The binder, an antibody Fv, covers a surface of strands and adjoining loops on a biotin/lipoyl attachment domain-containing protein from an unclassified Desulfotomaculum. Exposed methionines and phenylalanines lie here among charged side chains. Everything said here about structure and binding comes from computed predictions rather than measurement.

Target sequence: MGKPVNAPMAGKILEIFVKVGDRVKKNDAIVMMETMKMNVRMFAPEDGIVKTVNVSPMENVKVNTTLITLG

Starting design: VH: EVKLVESGGGLVKPGGSLKLSCTASGISISHSEMSWVRQIPEKRLEWVASIISPSYIDYPDSVKGRFTISRDNVRNILYLQMSSLRSEDTALYYCARGYALDYWGQGTLVTVSS VL: DIVMTQAAFSNPVTLGTSASISCRSTKSVLDILGIQSLYWYLQKPGQSPQLLIYQGSIRASGVPDRFSSSGSGTDFTLRISRVEAEDVGVYYCAQDVEVPLTFGGGTKLEIK

The two are predicted to dock like this:
Amino acid sequence: MGKPVNAPMAGKILEIFVKVGDRVKKNDAIVMMETMKMNVRMFAPEDGIVKTVNVSPMENVKVNTTLITLG
Amino acid sequence: EVKLVESGGGLVKPGGSLKLSCTASGISISHSEMSWVRQIPEKRLEWVASIISPSYIDYPDSVKGRFTISRDNVRNILYLQMSSLRSEDTALYYCARGYALDYWGQGTLVTVSS
Amino acid sequence: DIVMTQAAFSNPVTLGTSASISCRSTKSVLDILGIQSLYWYLQKPGQSPQLLIYQGSIRASGVPDRFSSSGSGTDFTLRISRVEAEDVGVYYCAQDVEVPLTFGGGTKLEIK
């Protein structure tokens, strides 16, 4: 089971920069969100391989919604 | 070990064009935010372009419409296509990795002079 | 645009003592997530800039703990304790809370 990367606040997913199987490094951008009418980059908290992508573009999410999981 | 090496600088006349390259090794640049930053020797650093994805590219007004950042994820190369060059574009051009600019190349010199 | 202001020179310091470098911005660099989007870089003579501090106070990998940054909002101070000869160079602050990303003019650290 992968380690989740969760939304820090409610917002809308604008773009997902990664797909299942991608190798990422810490601080790579994984998702662009819109929150409070501002674009906010979401970053990988550590090196890993994307195991799941749990959101879709234009989806509204709540705080702690899982964005991706890393293995 | 992460390494960034810029190339493609040179002397060009005003109004001319030049394409810079930044070859990355030790990381894949496909998921990194990548930037170009320029510096007139011993003067202010100026950000000139960033790319996260084809949909998230930014430029300052000073170069918008004249410069285009892009990357080739297969070859692991970042590009800066510069056109309509002006004397004030003369600078050492660095590529840098990450939102915090945690790795920098050695720079490639662009001189715009008539 | 957010203007980042630094003095061009620090007071010269004696090796082994402390130095402080100030940075001021025309607007708060606090982002909507509550993170100070403030960065410090060192450019040693003849070298490219290197990251020292990100997100207001976090030391980059490999940066000694004698470097620290304090402050919030519009006023930040980089402190270097036990200054060494290798610390000579120009220190830049920068913000990334809004586009365009902007750098201060740099502060040259001198050893007396």
């Amino acid at each position: 089971m992968g380690k989740p990367v969760n939304a820090p606040m409610a917002g809308k997913i604008l773009e997902i920069f990664v797909k299942v199987g991608d190798r990422v490094k810490k601080n790579d951008a994984i998702v662009m969100m819109e929150t409070m009418k501002m674009n906010v980059r979401m970053f990988a908290p550590e090196d890993g391989i994307v195991k799941t992508v749990n959101v879709s573009p234009m989806e509204n999410v709540k705080v702690n919604t899982t964005l991706i999981t890393l293995g | 070990e992460v390494k960034l090496v810029e190339s493609g600088g040179g002397l060009v006349k005003p109004g001319g064009s030049l394409k810079l390259s930044c070859t990355a090794s030790g990381i894949s640049i496909s998921h990194s935010e990548m930037s170009w930053v320029r510096q007139i020797p011993e003067k202010r650093l100026e950000w000139v372009a960033s790319i996260i994805s084809p949909s998230y590219i930014d430029y300052p007004d000073s170069v918008k419409g004249r410069f285009t950042i892009s990357r080739d994820n297969v070859r692991n190369i970042l590009y800066l296509q510069m056109s309509s060059l002006r004397s004030e574009d003369t600078a050492l051009y660095y590529c840098a990795r990450g939102y915090a600019l945690d790795y920098w190349g050695q720079g490639t010199l662009v001189t715009v002079s008539s | 645009d957010i203007v980042m202001t630094q003095a061009a020179f620090s007071n010269p310091v004696t090796l082994g003592t402390s130095a402080s470098i100030s940075c001021r911005s025309t607007k708060s660099v606090l982002d909507i997530l509550g993170i100070q989007s403030l960065y410090w870089y060192l450019q040693k003579p003849g070298q490219s800039p290197q990251l020292l501090i990100y997100q207001g106070s976090i030391r980059a990998s490999g940066v000694p703990d004698r470097f620290s940054s304090s402050g919030s909002g519009t006023d930040f101070t980089l402190r270097i304790s036990r200054v060494e000869a290798e610390d000579v160079g120009v220190y830049y602050c920068a913000q990334d809370v809004e586009v365009p990303l902007t750098f201060g003019g740099g502060t040259k650290l001198e050893i007396k």

The prefixes H: and L: mark the binder's heavy and light chains, each numbered sequentially rather than by an antibody convention. Unprefixed residues belong to the target. Each mutant is made from, and compared with, the best design so far, called the reference.

H:Y56A truncates a CDR-H2 tyrosine that rests against Glu15, Phe17 and Met32. The mutation is predicted to weaken binding greatly, and no reliable bound arrangement emerges. A methyl group probably cannot replace the ring's coverage of this largely nonpolar patch.

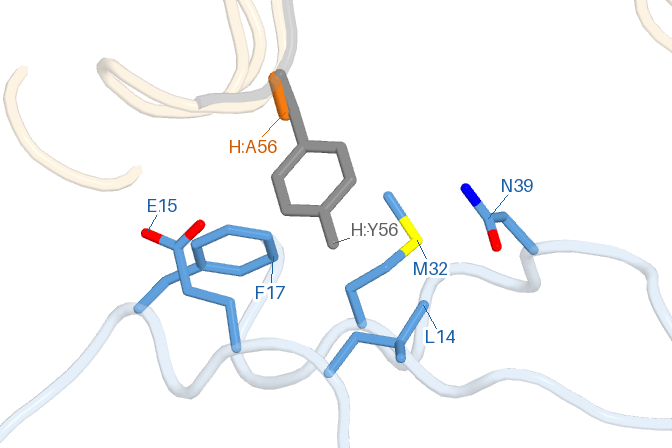
H:Y56A overlaid on the reference pose near Glu15, Phe17 and Met32, with the old side chain gray, the new one orange and target residues blue. Here and below, any dashes link polar atoms that lie close in one sampled model; the discussion ignores those that don't recur across predictions.

H:Y99K replaces the CDR-H3 tyrosine lying against Asn27 and Phe43. This mutant comes out behind in the prediction. Lysine still touches Phe43 but leaves Asn27 and brings a positive charge near Arg41, while H:His31 loses its packing against Val18, Val24 and Asp28. Both repulsion and the missing ring may contribute.

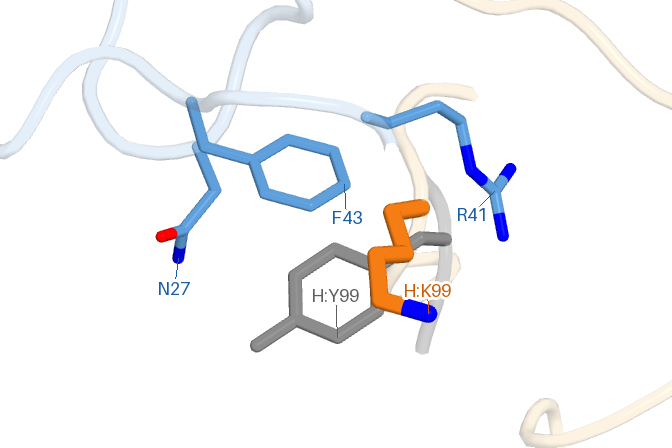
H:Y99K with Asn27, Arg41 and Phe43.

H:S53F alters a CDR-H2 serine that hydrogen-bonds to Glu15 and touches Phe17. The calculation strongly disfavors it and cannot place the binder with confidence. Phenylalanine has no hydroxyl to offer the carboxylate and may be too bulky for the space.

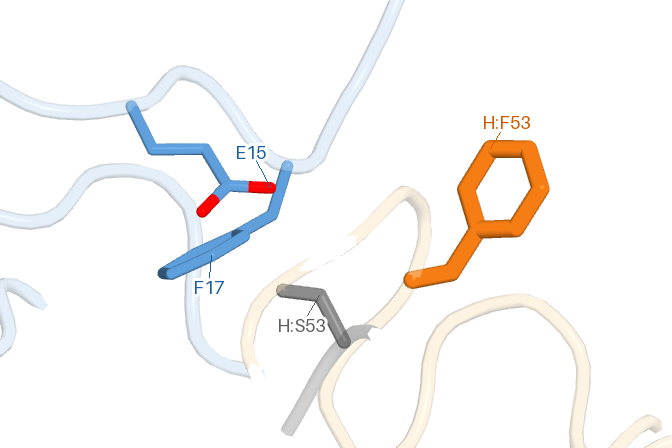
H:S53F beside Glu15 and Phe17.

H:Y56Q puts a flexible amide in place of the ring that meets Glu15, Phe17 and Met32. Affinity is expected to fall sharply. The modelled complex is too uncertain to assign contacts, but a polar side chain is plausibly a poor partner for phenylalanine and methionine.

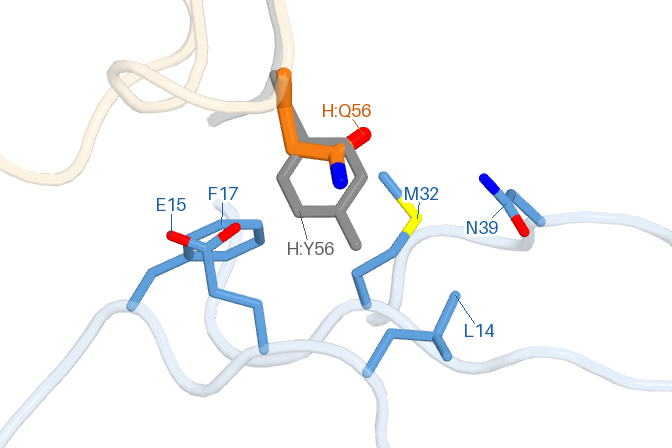
H:Y56Q with Glu15, Phe17 and Met32.

In CDR-L1, L:L33W enlarges a leucine that nestles against Pro8, Met9 and Val40. The mutant falls far behind in the prediction, with no dependable docking geometry. Both side chains are hydrophobic, so the likelier difficulty is fitting a rigid indole where the leucine sits.

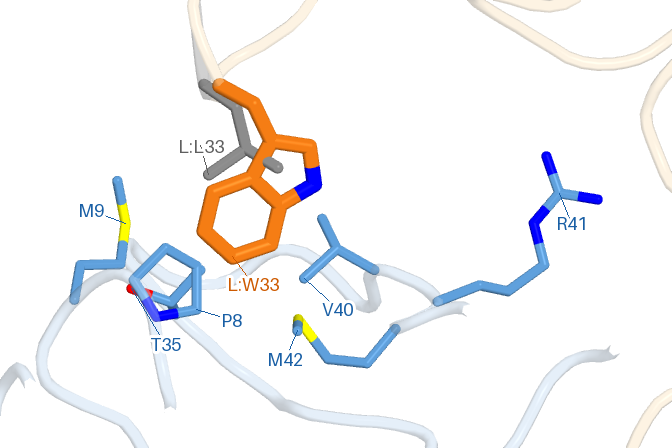
L:L33W among Pro8, Met9 and Val40.

H:Y56T offers a short, branched alcohol to the patch of Glu15, Phe17 and Met32 covered by the tyrosine. It is predicted to weaken binding, though less severely than alanine or glutamine. Threonine hydrogen-bonds to Glu15 and touches Phe17 but does not reach Met32, and H:His31 loses Val18 and Val24. The new bond apparently compensates only partly for the ring.

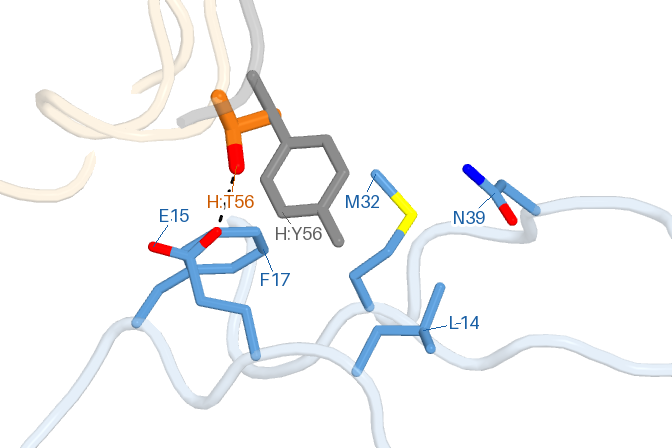
H:Y56T with Glu15, Phe17 and Met32.

H:I52G removes the CDR-H2 side chain that packs against Phe17 and Arg41. This change is heavily disfavored by the calculation, which leaves the binder's position unresolved. Glycine would be expected to open a gap beside Phe17 and might also loosen the loop.

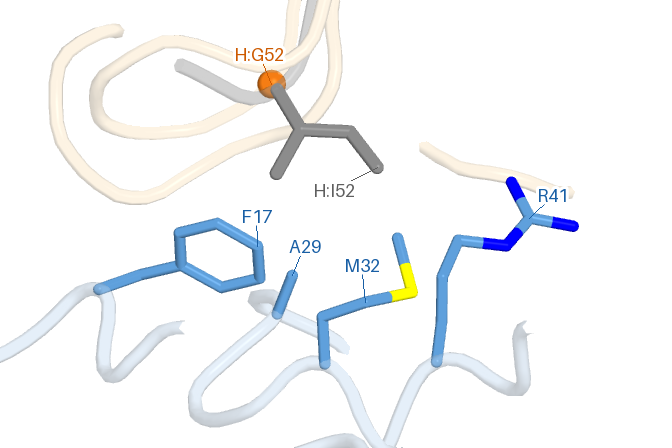
H:I52G superimposed on the reference pose, near Phe17 and Arg41.

H:Y56F removes only the hydroxyl from the tyrosine facing Glu15, Phe17 and Met32. The mutation is predicted to strengthen binding, and the mutant becomes the reference. Phenylalanine keeps those partners and adds Leu14, although H:His31 slips away from Val24. Taken with the alanine, glutamine and threonine mutants, this suggests that the patch rewards an aromatic ring, preferably one without a polar tip.

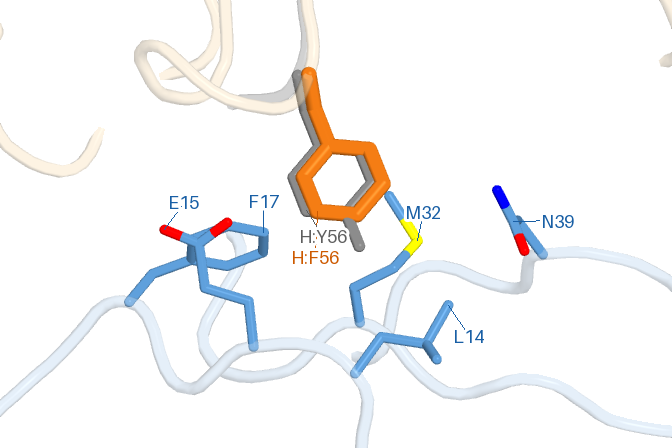
H:Y56F against Leu14, Glu15, Phe17 and Met32.

H:S53I substitutes a branched hydrocarbon for the serine that bonds to Glu15 and touches Phe17. A large reduction in affinity is expected, and the calculation settles on no credible complex. Like phenylalanine, isoleucine adds bulk and removes the hydroxyl, so these mutants cannot separate crowding from loss of the hydrogen bond.

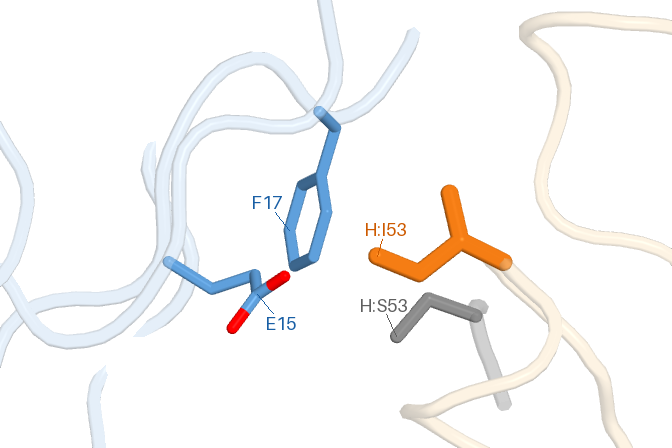
H:S53I beside Glu15 and Phe17.

H:Y99D introduces a negative charge in place of the ring against Asn27 and Phe43. It comes out far behind in the prediction. Aspartate retains only the Phe43 contact and forms no salt bridge with Arg41. Since both charges fare poorly here, losing the tyrosine's packing probably matters more than the sign of the charge.

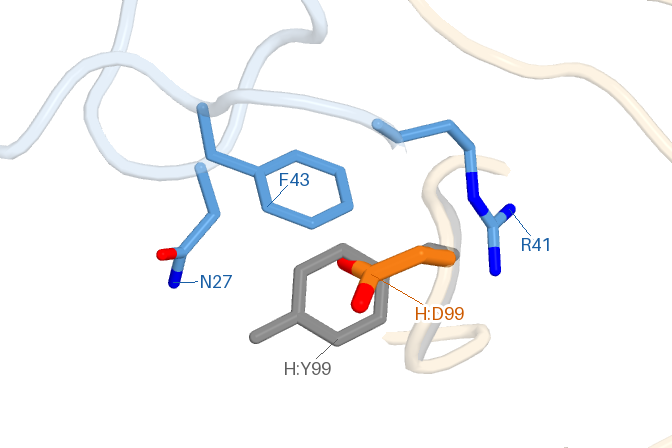
H:Y99D with Asn27, Arg41 and Phe43.

H:R97H changes a CDR-H3 arginine that forms a salt bridge with Asp28. The calculation favors this mutant, which takes over as the reference and retains H:Y56F. Histidine makes no persistent contact with the target, and the contacts of H:Ile27 with Lys25 and of L:Ile32 with Val40 also disappear. These changes do not explain the gain, but they indicate that the salt bridge is dispensable in the model.

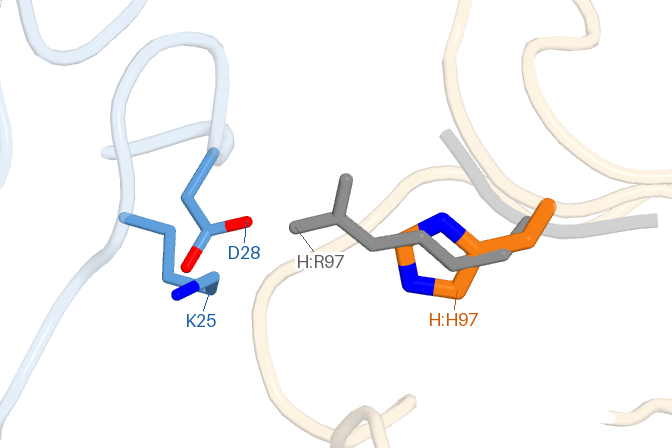
H:R97H near Lys25 and Asp28.

L:I32T shortens a CDR-L1 isoleucine that, in the current reference, touches Met9, Thr35, Met36 and Met38. The substitution is expected to reduce affinity. Threonine keeps Met36 and Met38 but gives up Met9 and Thr35, suggesting that this methionine-rich surface prefers a larger, nonpolar side chain.

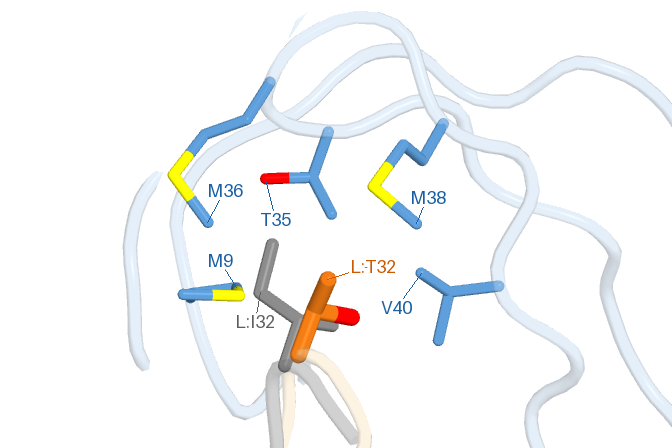
L:I32T among Met9, Thr35, Met36 and Met38.

H:S32A takes the hydroxyl from a CDR-H1 serine that hydrogen-bonds to Asp28. Binding is predicted to strengthen greatly, and the mutation joins H:Y56F and H:R97H in the reference. Alanine only grazes Asp28, so no new contact of its own accounts for the result. The hydrogen bond may not have repaid the cost of shielding polar groups from water, or alanine may suit the loop's conformation better.

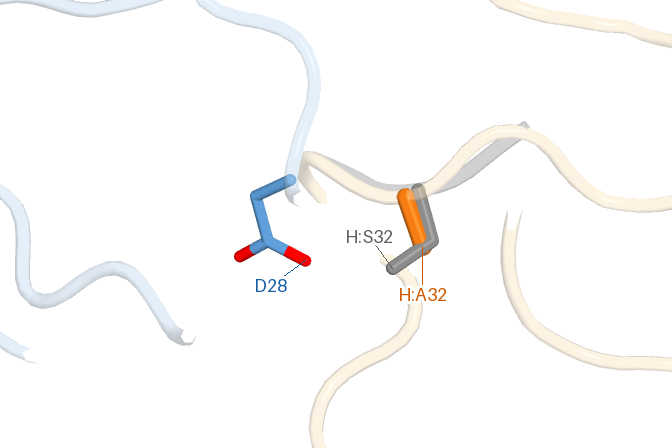
H:S32A next to Asp28.

H:Y99W expands the aromatic side chain that lies on Asn27 and Phe43. The mutant is strongly disfavored by the calculation. Tryptophan keeps both partners, and the only contact lost is between H:His31 and Val24, which the reference had regained. That hardly explains so large an effect, although the bigger ring may shift the fit. Aromatic character alone seems insufficient here.

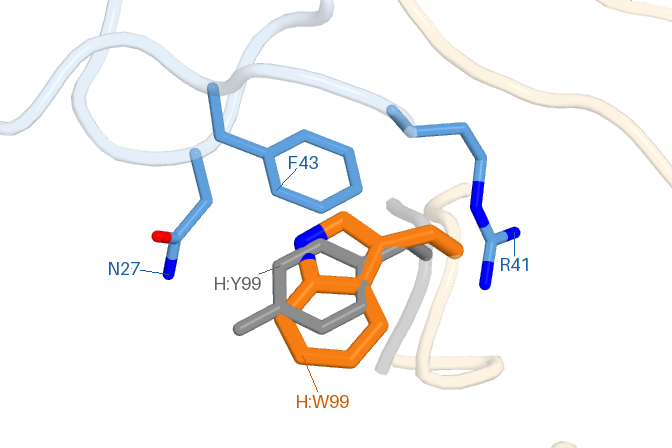
H:Y99W with Asn27, Arg41 and Phe43.

H:H31N replaces a CDR-H1 histidine that packs against Val18, Asp22, Val24 and Asp28 and hydrogen-bonds to Asp22 and the Phe17 backbone, while its main chain bonds to that of Ala29. The mutation is expected to reduce affinity substantially. Asparagine preserves only the Asp28 packing and the main-chain bond, and a renewed contact between L:Ile32 and Val40 does not make up the difference. The imidazole probably combines reach, packing surface and hydrogen-bond geometry in a way the smaller amide cannot.

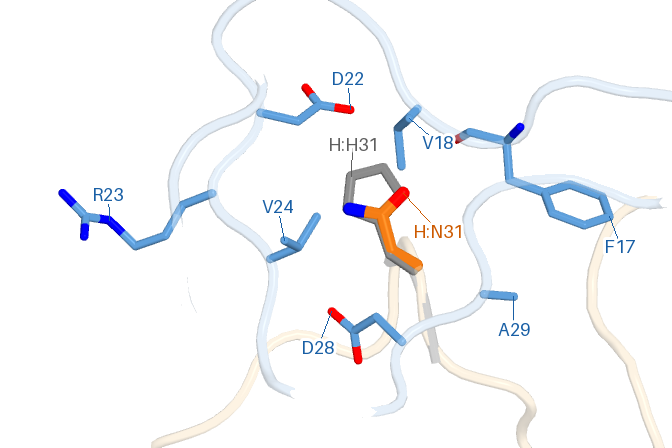
H:H31N with Phe17, Val18, Asp22, Val24, Asp28 and Ala29.

The best design overall is H:S32A/H:Y56F/H:R97H. It comes out far ahead of the starting design in the prediction, and its interface is modelled with confidence.

Final design: VH: EVKLVESGGGLVKPGGSLKLSCTASGISISHAEMSWVRQIPEKRLEWVASIISPSFIDYPDSVKGRFTISRDNVRNILYLQMSSLRSEDTALYYCAHGYALDYWGQGTLVTVSS VL: DIVMTQAAFSNPVTLGTSASISCRSTKSVLDILGIQSLYWYLQKPGQSPQLLIYQGSIRASGVPDRFSSSGSGTDFTLRISRVEAEDVGVYYCAQDVEVPLTFGGGTKLEIK

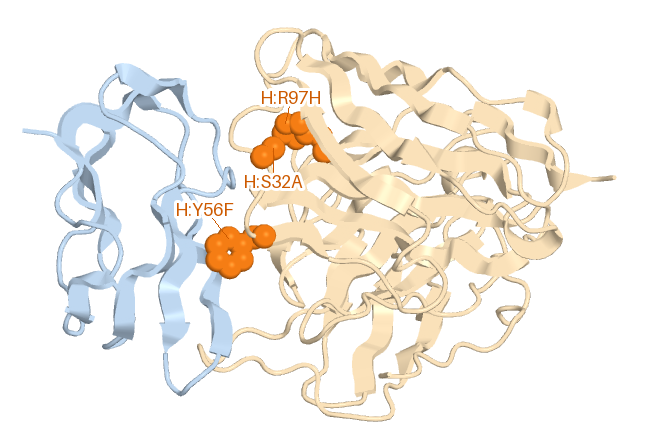
The final complex, with the target pale blue, the binder pale orange and the side chains that differ from the start as orange spheres.

On this target, the predictions favor closely fitted nonpolar packing supported by selected hydrogen bonds. The patch around Phe17 calls for phenylalanine at H:56, reaching Leu14 and Met32, for a hydrophobic side chain such as isoleucine at H:52, and for a small serine at H:53 that bonds to Glu15. Histidine at H:31 anchors the region around Val18, Asp22 and Val24, and tyrosine is the preferred residue of those tried at H:99, against Asn27 and Phe43. The light chain meets the methionine-rich surface with aliphatic residues, isoleucine at L:32 and leucine at L:33. Salt bridges from H:Glu33 and L:Asp96 to Arg41 are present in both the starting and final models, but their contribution is untested.

Near Asp28, the predictions prefer alanine at H:32 and histidine at H:97 to the original residues that bond to it, so not every polar contact is worth keeping. They argue against large hydrophobic residues at H:53, tryptophan at L:33 or H:99, a charge at H:99, and smaller or more polar replacements at H:31, H:52, H:56 and L:32.